Nanobody variants against an MqsA family antitoxin

A tyrosine on a loop near the target's N terminus was the landmark of this binding site, approached by all three of the nanobody's binding loops (CDRs). The target was a type II toxin-antitoxin system MqsA family antitoxin from Oscillospiraceae, possibly a single domain of it. All structures here were modelled, and the effects on binding were estimates that no experiment had checked.

Target sequence: MTCYLCNGNYKQSTTTHFVDLKKCMVIVKHVPCWECEQCGEIVYDDAVAERLDAIIKQVAEMMTEIAVVEYTDSKAA

Starting nanobody: ELQLVESGGGLVQAGGSLTVSCAASGFEFSMKYMGWSRQAPGKERELVAYISRTGRTKYEDTVKGRFTISRDNAKNTLYLQMNSLKPEDTAMYYCARLGIHKGDSPWWGQGTQVTVSG

Predicted complex (target, then binder):
Amino acid sequence: MTCYLCNGNYKQSTTTHFVDLKKCMVIVKHVPCWECEQCGEIVYDDAVAERLDAIIKQVAEMMTEIAVVEYTDSKAA
Amino acid sequence: ELQLVESGGGLVQAGGSLTVSCAASGFEFSMKYMGWSRQAPGKERELVAYISRTGRTKYEDTVKGRFTISRDNAKNTLYLQMNSLKPEDTAMYYCARLGIHKGDSPWWGQGTQVTVSG
Repeated sequence: MTCYLCNGNYKQSTTTHFVDLKKCMVIVKHVPCWECEQCGEIVYDDAVAERLDAIIKQVAEMMTEIAVVEYTDSKAA
Repeated sequence: ELQLVESGGGLVQAGGSLTVSCAASGFEFSMKYMGWSRQAPGKERELVAYISRTGRTKYEDTVKGRFTISRDNAKNTLYLQMNSLKPEDTAMYYCARLGIHKGDSPWWGQGTQVTVSG
């Protein structure tokens, strides 16, 4: 897998995803990602992006100003 | 459903400026690589500008220094500011949602026509 920016190779990794919504801030830890070993660019698989979005929306509904949560593949895990 | 809707195309004189924009919906816009491609009559489609989810950019040499790609993740909108336009910039300009790496097939919008006279 080749990086769009620098032609480096991606490696599997995890990252902390930060989102500042108007009414809350959400931090999602240990999100699976691909990281370019040359330039450090982070990209997500489509499935991870979809799940990450769902996690953020769910947490935003909890009426909390700041939330730090763990990435999970499903709510049962 | 996934939608990319381009707007802002038109007729402009050589040396002029134009901004095209793309409204995105149906996917996690803030998490995707985005780009602008163009296709002139009788030519292959070419990706001319790229922007990562965090705002890092890359340009093809033919547009570097004249075009600026940007994104507004709060509005799910992608922009291309085109300055110092030349007749050879005449093309249909397409918004693209890119895959995670080079070689993935993009999703394309319907395009907006940019015509540079002069």

Residues were numbered sequentially along each chain, without an antibody numbering scheme. The landmark tyrosine was Y4, next to L5. The target also offered a strand carrying E41, I42 and V43, followed by an acidic helix bearing D46, E50 and D53. Each mutant was built from and compared with the incumbent, the best design so far, and its changes were carried forward only if it came out ahead.

1. E28T+M31I was predicted to bind more weakly than the starting design. In CDR1, threonine removed a negative charge near target D53, but it no longer reached target A49 and E50. Isoleucine kept target A49 and gained Y44 while giving up L52 and D53. The two shorter, branched side chains covered less of the helix, which may have outweighed any relief of repulsion.

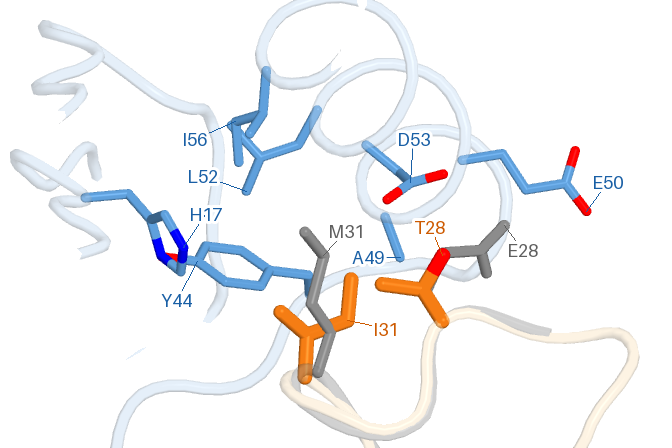
M31I and E28T near target Y44, A49, E50, L52 and D53, with old side chains gray, new ones orange and target residues blue. In every panel, a dashed line is a polar contact in that particular model; a bond that most other predictions lack is treated as absent in the text.

2. Y50K+R53D+L98V came out far behind in the prediction. Binder Y50 and L98 had rested against target Y4, while binder R53 hydrogen-bonded to the backbone of target I42. Aspartate could not donate that bond and brought a negative charge toward an acidic surface. The mutant could not be placed reliably, so this explanation remained an inference.

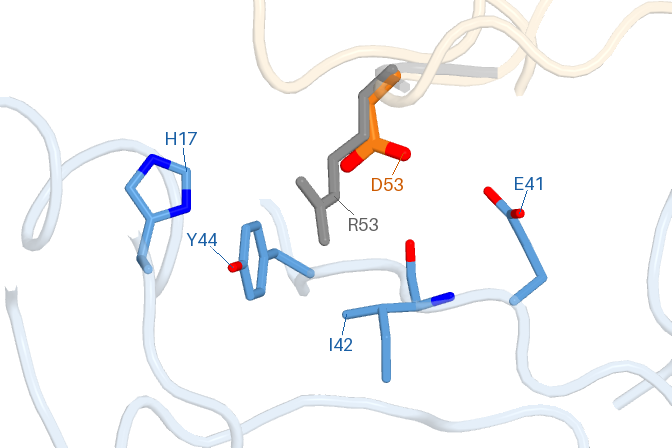
R53D laid onto the incumbent's pose, beside target E41, I42 and Y44.

3. L98I+G99V was predicted to bind more weakly. Both positions lay in CDR3, where leucine leaned on target Y4 and glycine grazed it. No dependable pose emerged, but adjacent side chains branching close to the backbone could have crowded the tyrosine or restricted the loop.

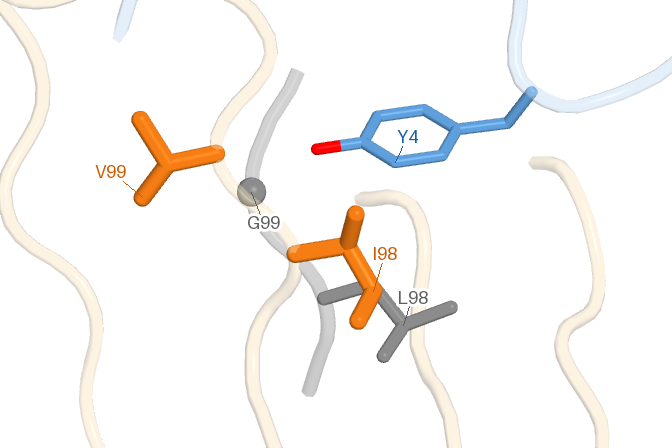
L98I and G99V beside target Y4.

4. Y33A+S52L+K102F fell far behind in the prediction. Binder Y33 had spanned target Y4, L5, E41 and V43, which alanine was too small to do. Phenylalanine could not repeat the lysine's hydrogen bond to target N7, and leucine added bulk near target E41. With the new arrangement uncertain, any of these could have contributed.

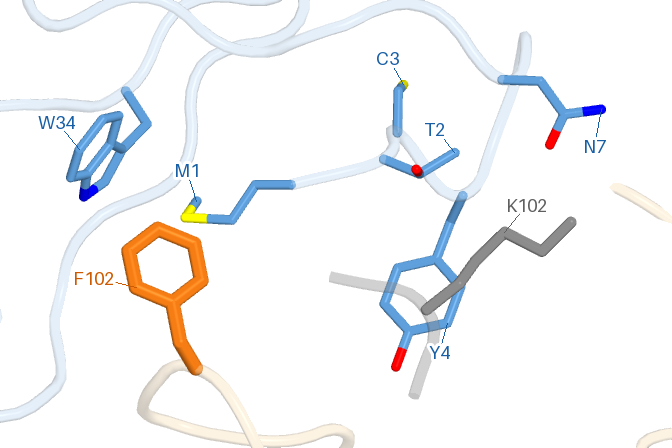
K102F laid onto the incumbent's pose, near target T2, C3, Y4 and N7.

5. Y50F+R56Q+L98D was predicted to bind far more weakly and gave no trustworthy pose. Neutral glutamine could not preserve the salt bridge from CDR2's R56 to target E41. Beside target Y4, phenylalanine removed only a hydroxyl, whereas aspartate replaced a hydrophobic contact with a charge that was probably costly to bury.

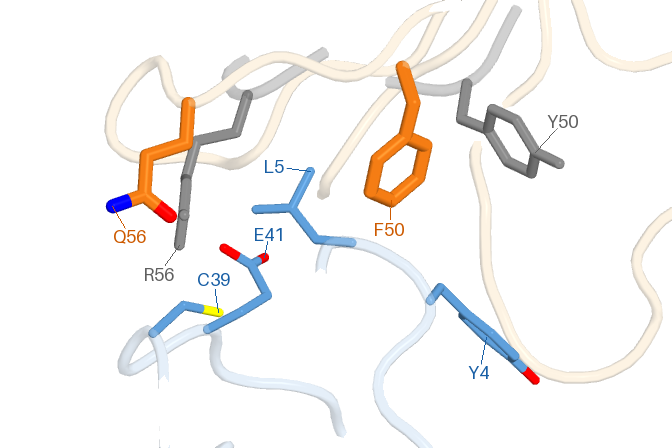
R56Q and Y50F with target Y4, L5, C39 and E41.

6. R53K+R56Y came out behind in the prediction. These CDR2 arginines had held the target strand through the I42 backbone and the E41 carboxylate. Lysine retained the charge but lacked arginine's reach and broad hydrogen-bonding tip, and tyrosine could form no salt bridge. Those were plausible costs, though the new contacts could not be established.

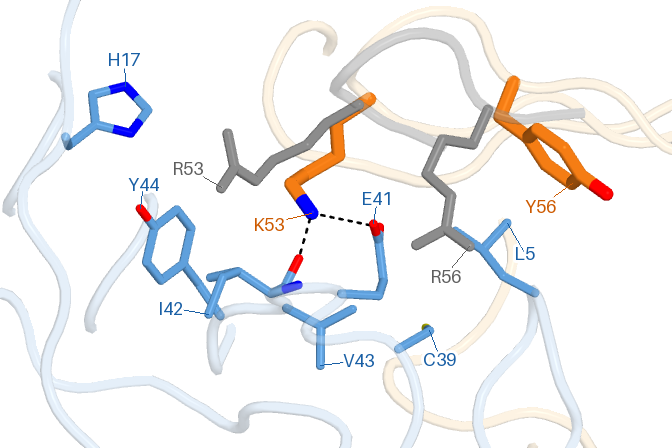
R53K and R56Y with target L5, E41, I42 and Y44.

7. For R56L+R97W, predicted binding was far weaker. Binder R56 had paired with target E41, and R97 in CDR3 with target D46. The model settled on no convincing placement, but hydrophobic replacements presumably deprived both carboxylates of a charged partner.

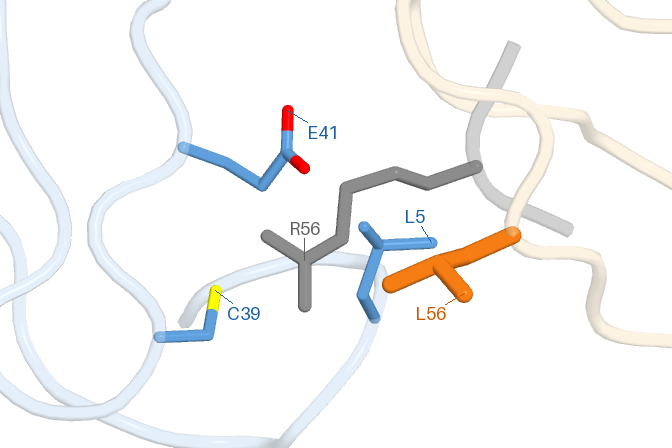
R56L beside target L5, C39 and E41.

8. R53P+K58V+I100T came out far behind in the prediction, with its pose unresolved. Proline removed the arginine that had bonded to target I42 and may have distorted CDR2. Valine shortened the side chain lying on target L5, and threonine introduced a hydroxyl where isoleucine had met target V43. Their effects could not be separated.

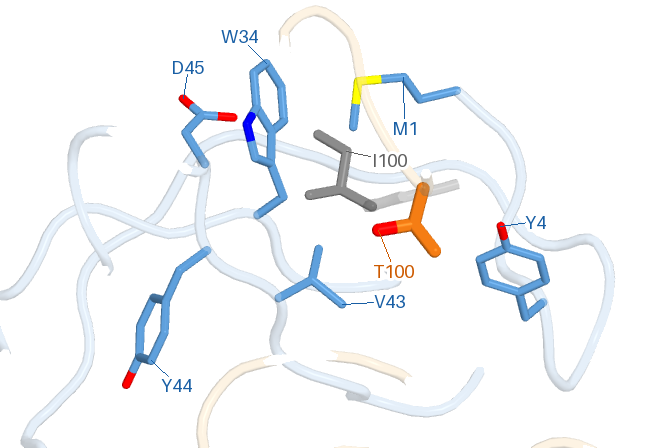
I100T laid onto the incumbent's pose, near target Y4, W34 and V43.

9. K32R+L98S+D104R was predicted to bind far more weakly. Arginine could in principle have preserved the salt bridge from binder K32 to target D46, and binder D104 had only brushed target Y4. Serine, however, removed the leucine's hydrophobic surface beside that ring. This made L98S a reasonable suspect, although no reliable structure supported the idea.

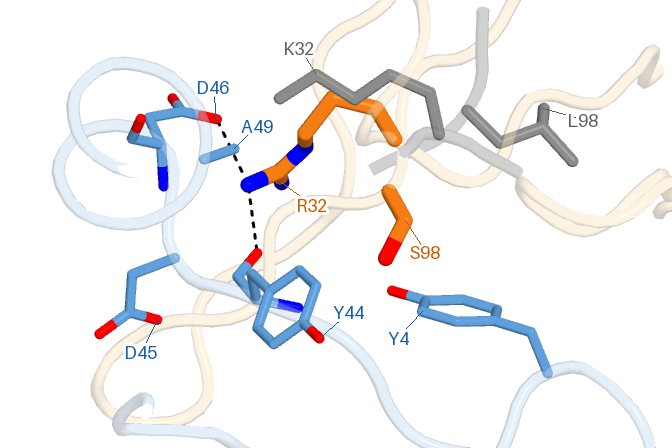
K32R and L98S with target Y4, D45 and D46.

10. K32Y+K58L+I100G finished far behind in the prediction. It removed the lysine paired with target D46, the lysine resting on target L5, and the isoleucine touching target V43. Losing positive charge against an acidic site may have mattered, but without a credible pose the loss could not be assigned to any one change.

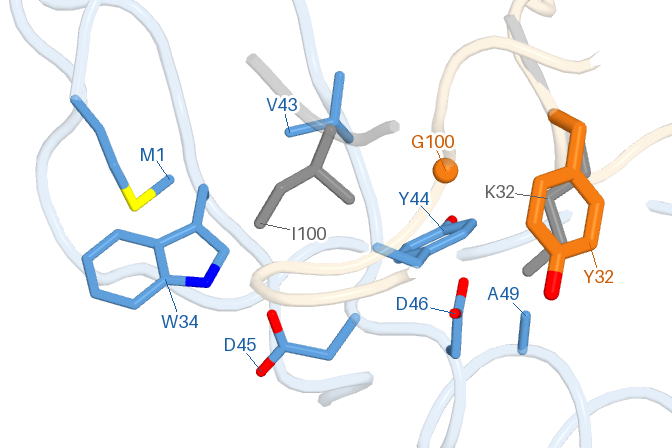
I100G and K32Y laid onto the incumbent's pose, near target V43, D46 and A49.

11. T54H+G99V+H101K was predicted to bind far more weakly, and its placement was uncertain. Binder H101 had touched target M1 and made a backbone hydrogen bond to Y4. Binder T54 and G99 had only skimmed target E41 and Y4, respectively. As in mutant 3, valine at 99 may have fitted poorly, though it was again accompanied by other changes.

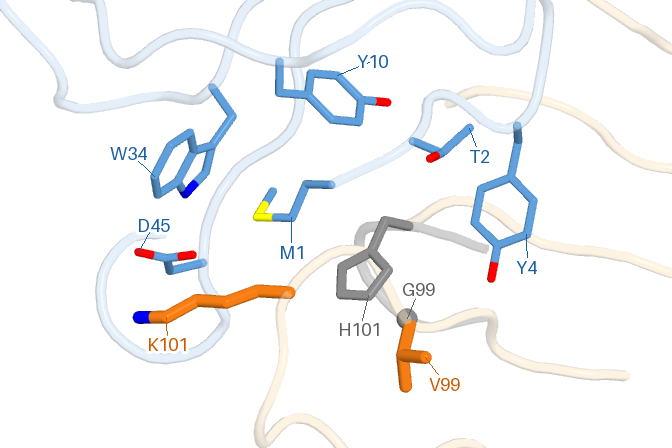
H101K and G99V laid onto the incumbent's pose, near target M1, Y4 and Y10.

12. M31L+H101A was predicted to bind more tightly and became the incumbent. Leucine kept target A49 and L52 and exchanged D53 for Y44, so unlike the isoleucine of mutant 1 it reached Y44 without surrendering L52. Alanine preserved the contact with target M1 and the backbone bond to Y4, and also met Y10. The histidine ring thus appeared dispensable, although either change could have supplied the gain.

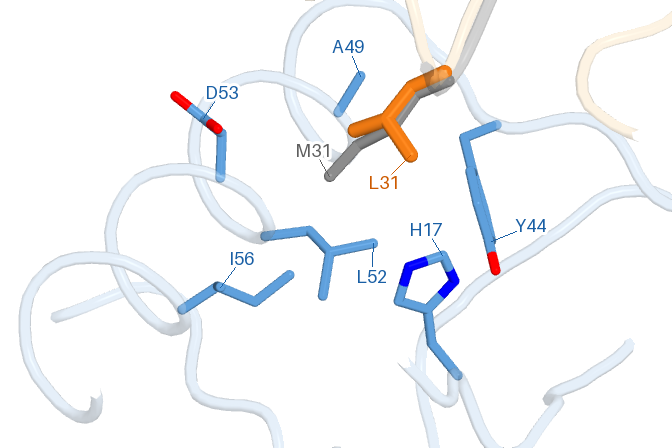
M31L among target Y44, A49, L52 and D53.

13. Y33F+R97K came out ahead in the prediction, and both changes were carried forward. Phenylalanine still covered target Y4, L5, E41 and V43, and lysine maintained the salt bridge to target D46. The tyrosine's hydrogen bond to target E41, present in the incumbent, disappeared, but binder S52 supplied one, and binder K32 bonded to the backbone of target Y44. Meanwhile CDR3 lost backbone bonds to target T2 and Y4, so the contacts did not clearly explain the gain.

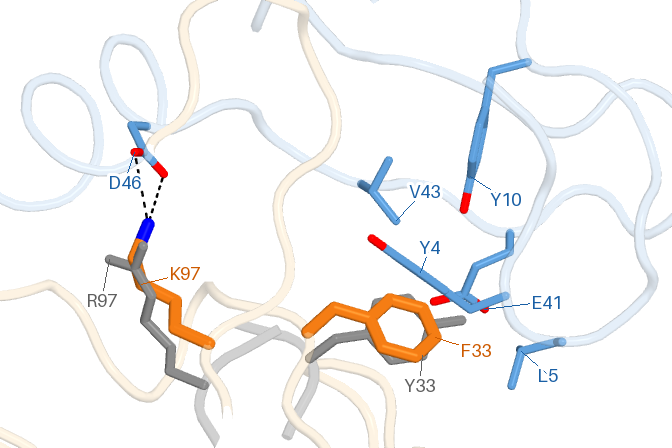
Y33F and R97K with target Y4, L5, E41, V43 and D46.

14. Y50P+S52R+D104G was predicted to bind far more weakly than the new incumbent. Arginine turned the serine's hydrogen bond to target E41 into a salt bridge, and proline still touched target Y4. Glycine removed a negative charge near target D45 and D46, but the hydrogen bonds from binder D104 and S105 to D46 went too. Those losses, or strain from proline in a strand, may have outweighed the new ion pair.

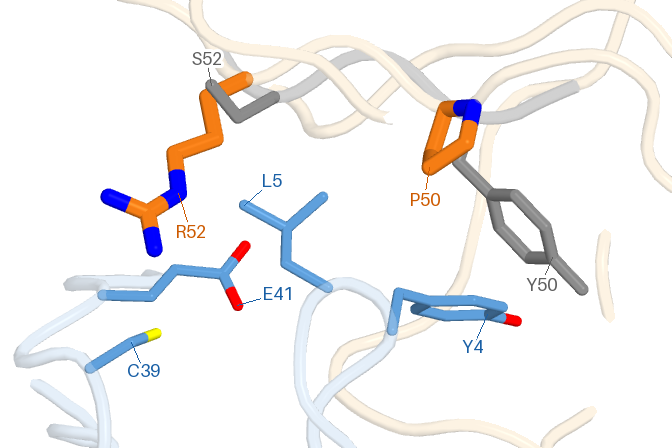
S52R and Y50P with target Y4, L5 and E41.

15. R56K+D104R came out behind in the prediction. Lysine reproduced the arginine's contact with target L5 and its salt bridge to E41. Arginine at 104 might have been expected to suit target D45 and D46, yet it left them and merely grazed Y4. CDR3 regained backbone bonds to target T2 and Y4 while losing those to D46, possibly an unfavorable trade.

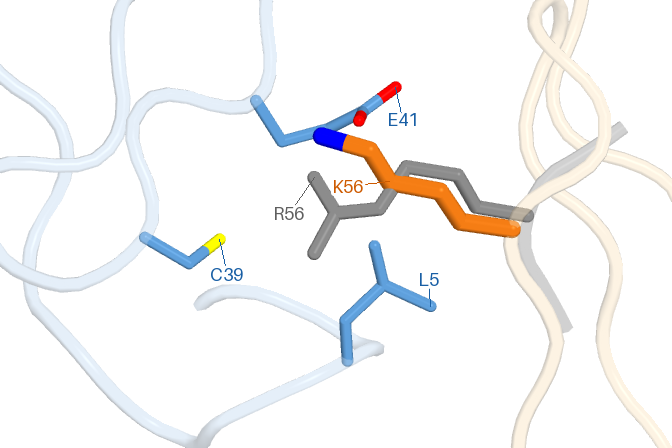
R56K beside target L5, C39 and E41.

16. K32Y+F33Y+I100G was predicted to bind more tightly and replaced the incumbent. Binder Y32 exchanged the lysine's salt bridge and hydrogen bond for packing against target D46 and A49. The restored Y33 hydrogen-bonded to target E41 and the I42 backbone. Glycine gave up the isoleucine's close contacts with target Y4, W34 and V43, but perhaps let CDR3 settle closer, since binder A101 gained a backbone bond to target D45. K32Y and I100G had also appeared in mutant 10, so that loss probably reflected K58L or the different surrounding sequence.

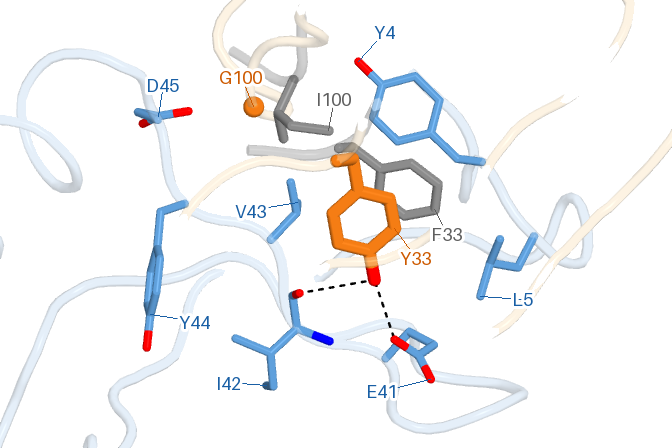
F33Y and I100G with target Y4, E41, I42, V43 and D45.

17. E28A+K58L+G100N fell far behind in the prediction. Alanine still touched target D53, now without charge repulsion, and leucine still lay on target L5. Asparagine pressed against target V43, while binder Y33 lost its bond to the I42 backbone. A side chain at 100 may have disturbed the fit, but other hydrogen bonds formed, and the contacts explained the size of the loss poorly.

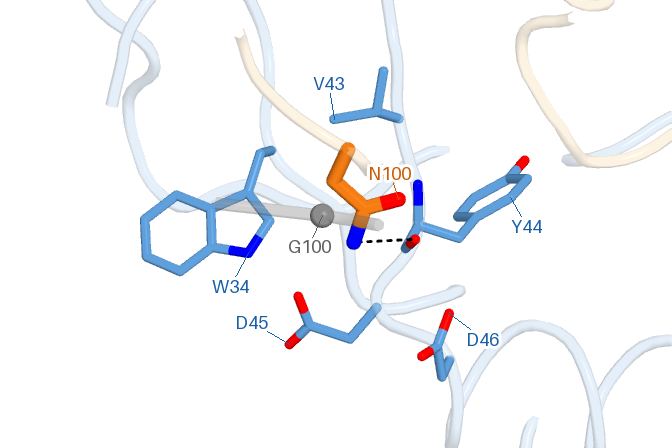
G100N near target W34, V43, Y44 and D45.

18. E28H+L98W+G100F was predicted to bind far more weakly, despite attractive local contacts. Histidine hydrogen-bonded to target D53, tryptophan did so to target Y4, and phenylalanine reached target M1, Y10, W34 and V43. Binder A101, however, lost its hold on M1 and W34. The large rings may have displaced a loop that fitted better with smaller residues.

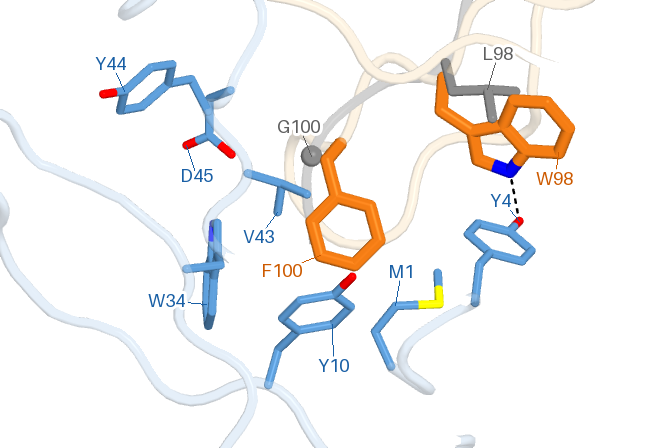
G100F and L98W with target M1, Y4, Y10, W34 and V43.

Mutant 16 was the best design overall and came out far ahead of the start in the prediction, with an interface modelled at moderate confidence. It carried M31L+K32Y+R97K+I100G+H101A, position 33 having returned to tyrosine.

Final nanobody: ELQLVESGGGLVQAGGSLTVSCAASGFEFSLYYMGWSRQAPGKERELVAYISRTGRTKYEDTVKGRFTISRDNAKNTLYLQMNSLKPEDTAMYYCAKLGGAKGDSPWWGQGTQVTVSG

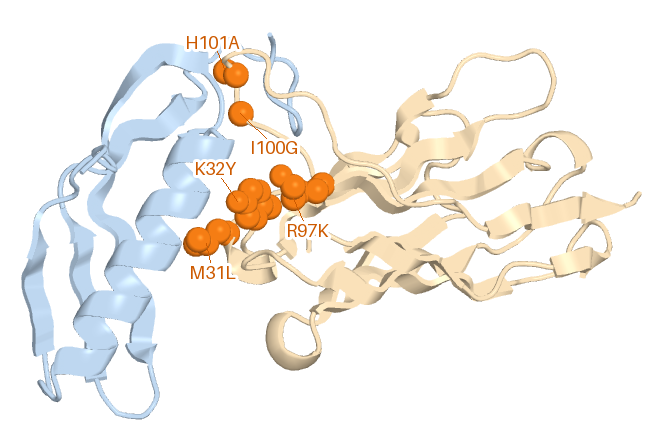
The whole final complex, with the target pale blue, the binder pale orange and side chains that differ from the start as orange spheres.

The predictions favored a binder that surrounded target Y4 with aromatic and aliphatic side chains, namely Y33, Y50 and L98. Either tyrosine or phenylalanine served at 33, with tyrosine adding hydrogen bonds to the target strand. Positive residues at binder 56 and 97 answered target E41 and D46, while binder R53 and K58 lay against target Y44 and L5. Along the helix, the preferred combination was leucine at 31 and tyrosine at 32. In CDR3 it was a run of small residues, G99, G100 and A101, with backbone hydrogen bonds linking the loop to target Y4 and D45.

The predictions disfavored mutants that put proline in CDR2, removed the charge at 56 or 58, replaced L98, or added bulk at 99 or at the glycine in position 100. Mutants replacing binder E28 or D104 also fell behind, even though both residues sat near target acids. Because every mutant combined changes, these preferences described combinations more securely than individual residues.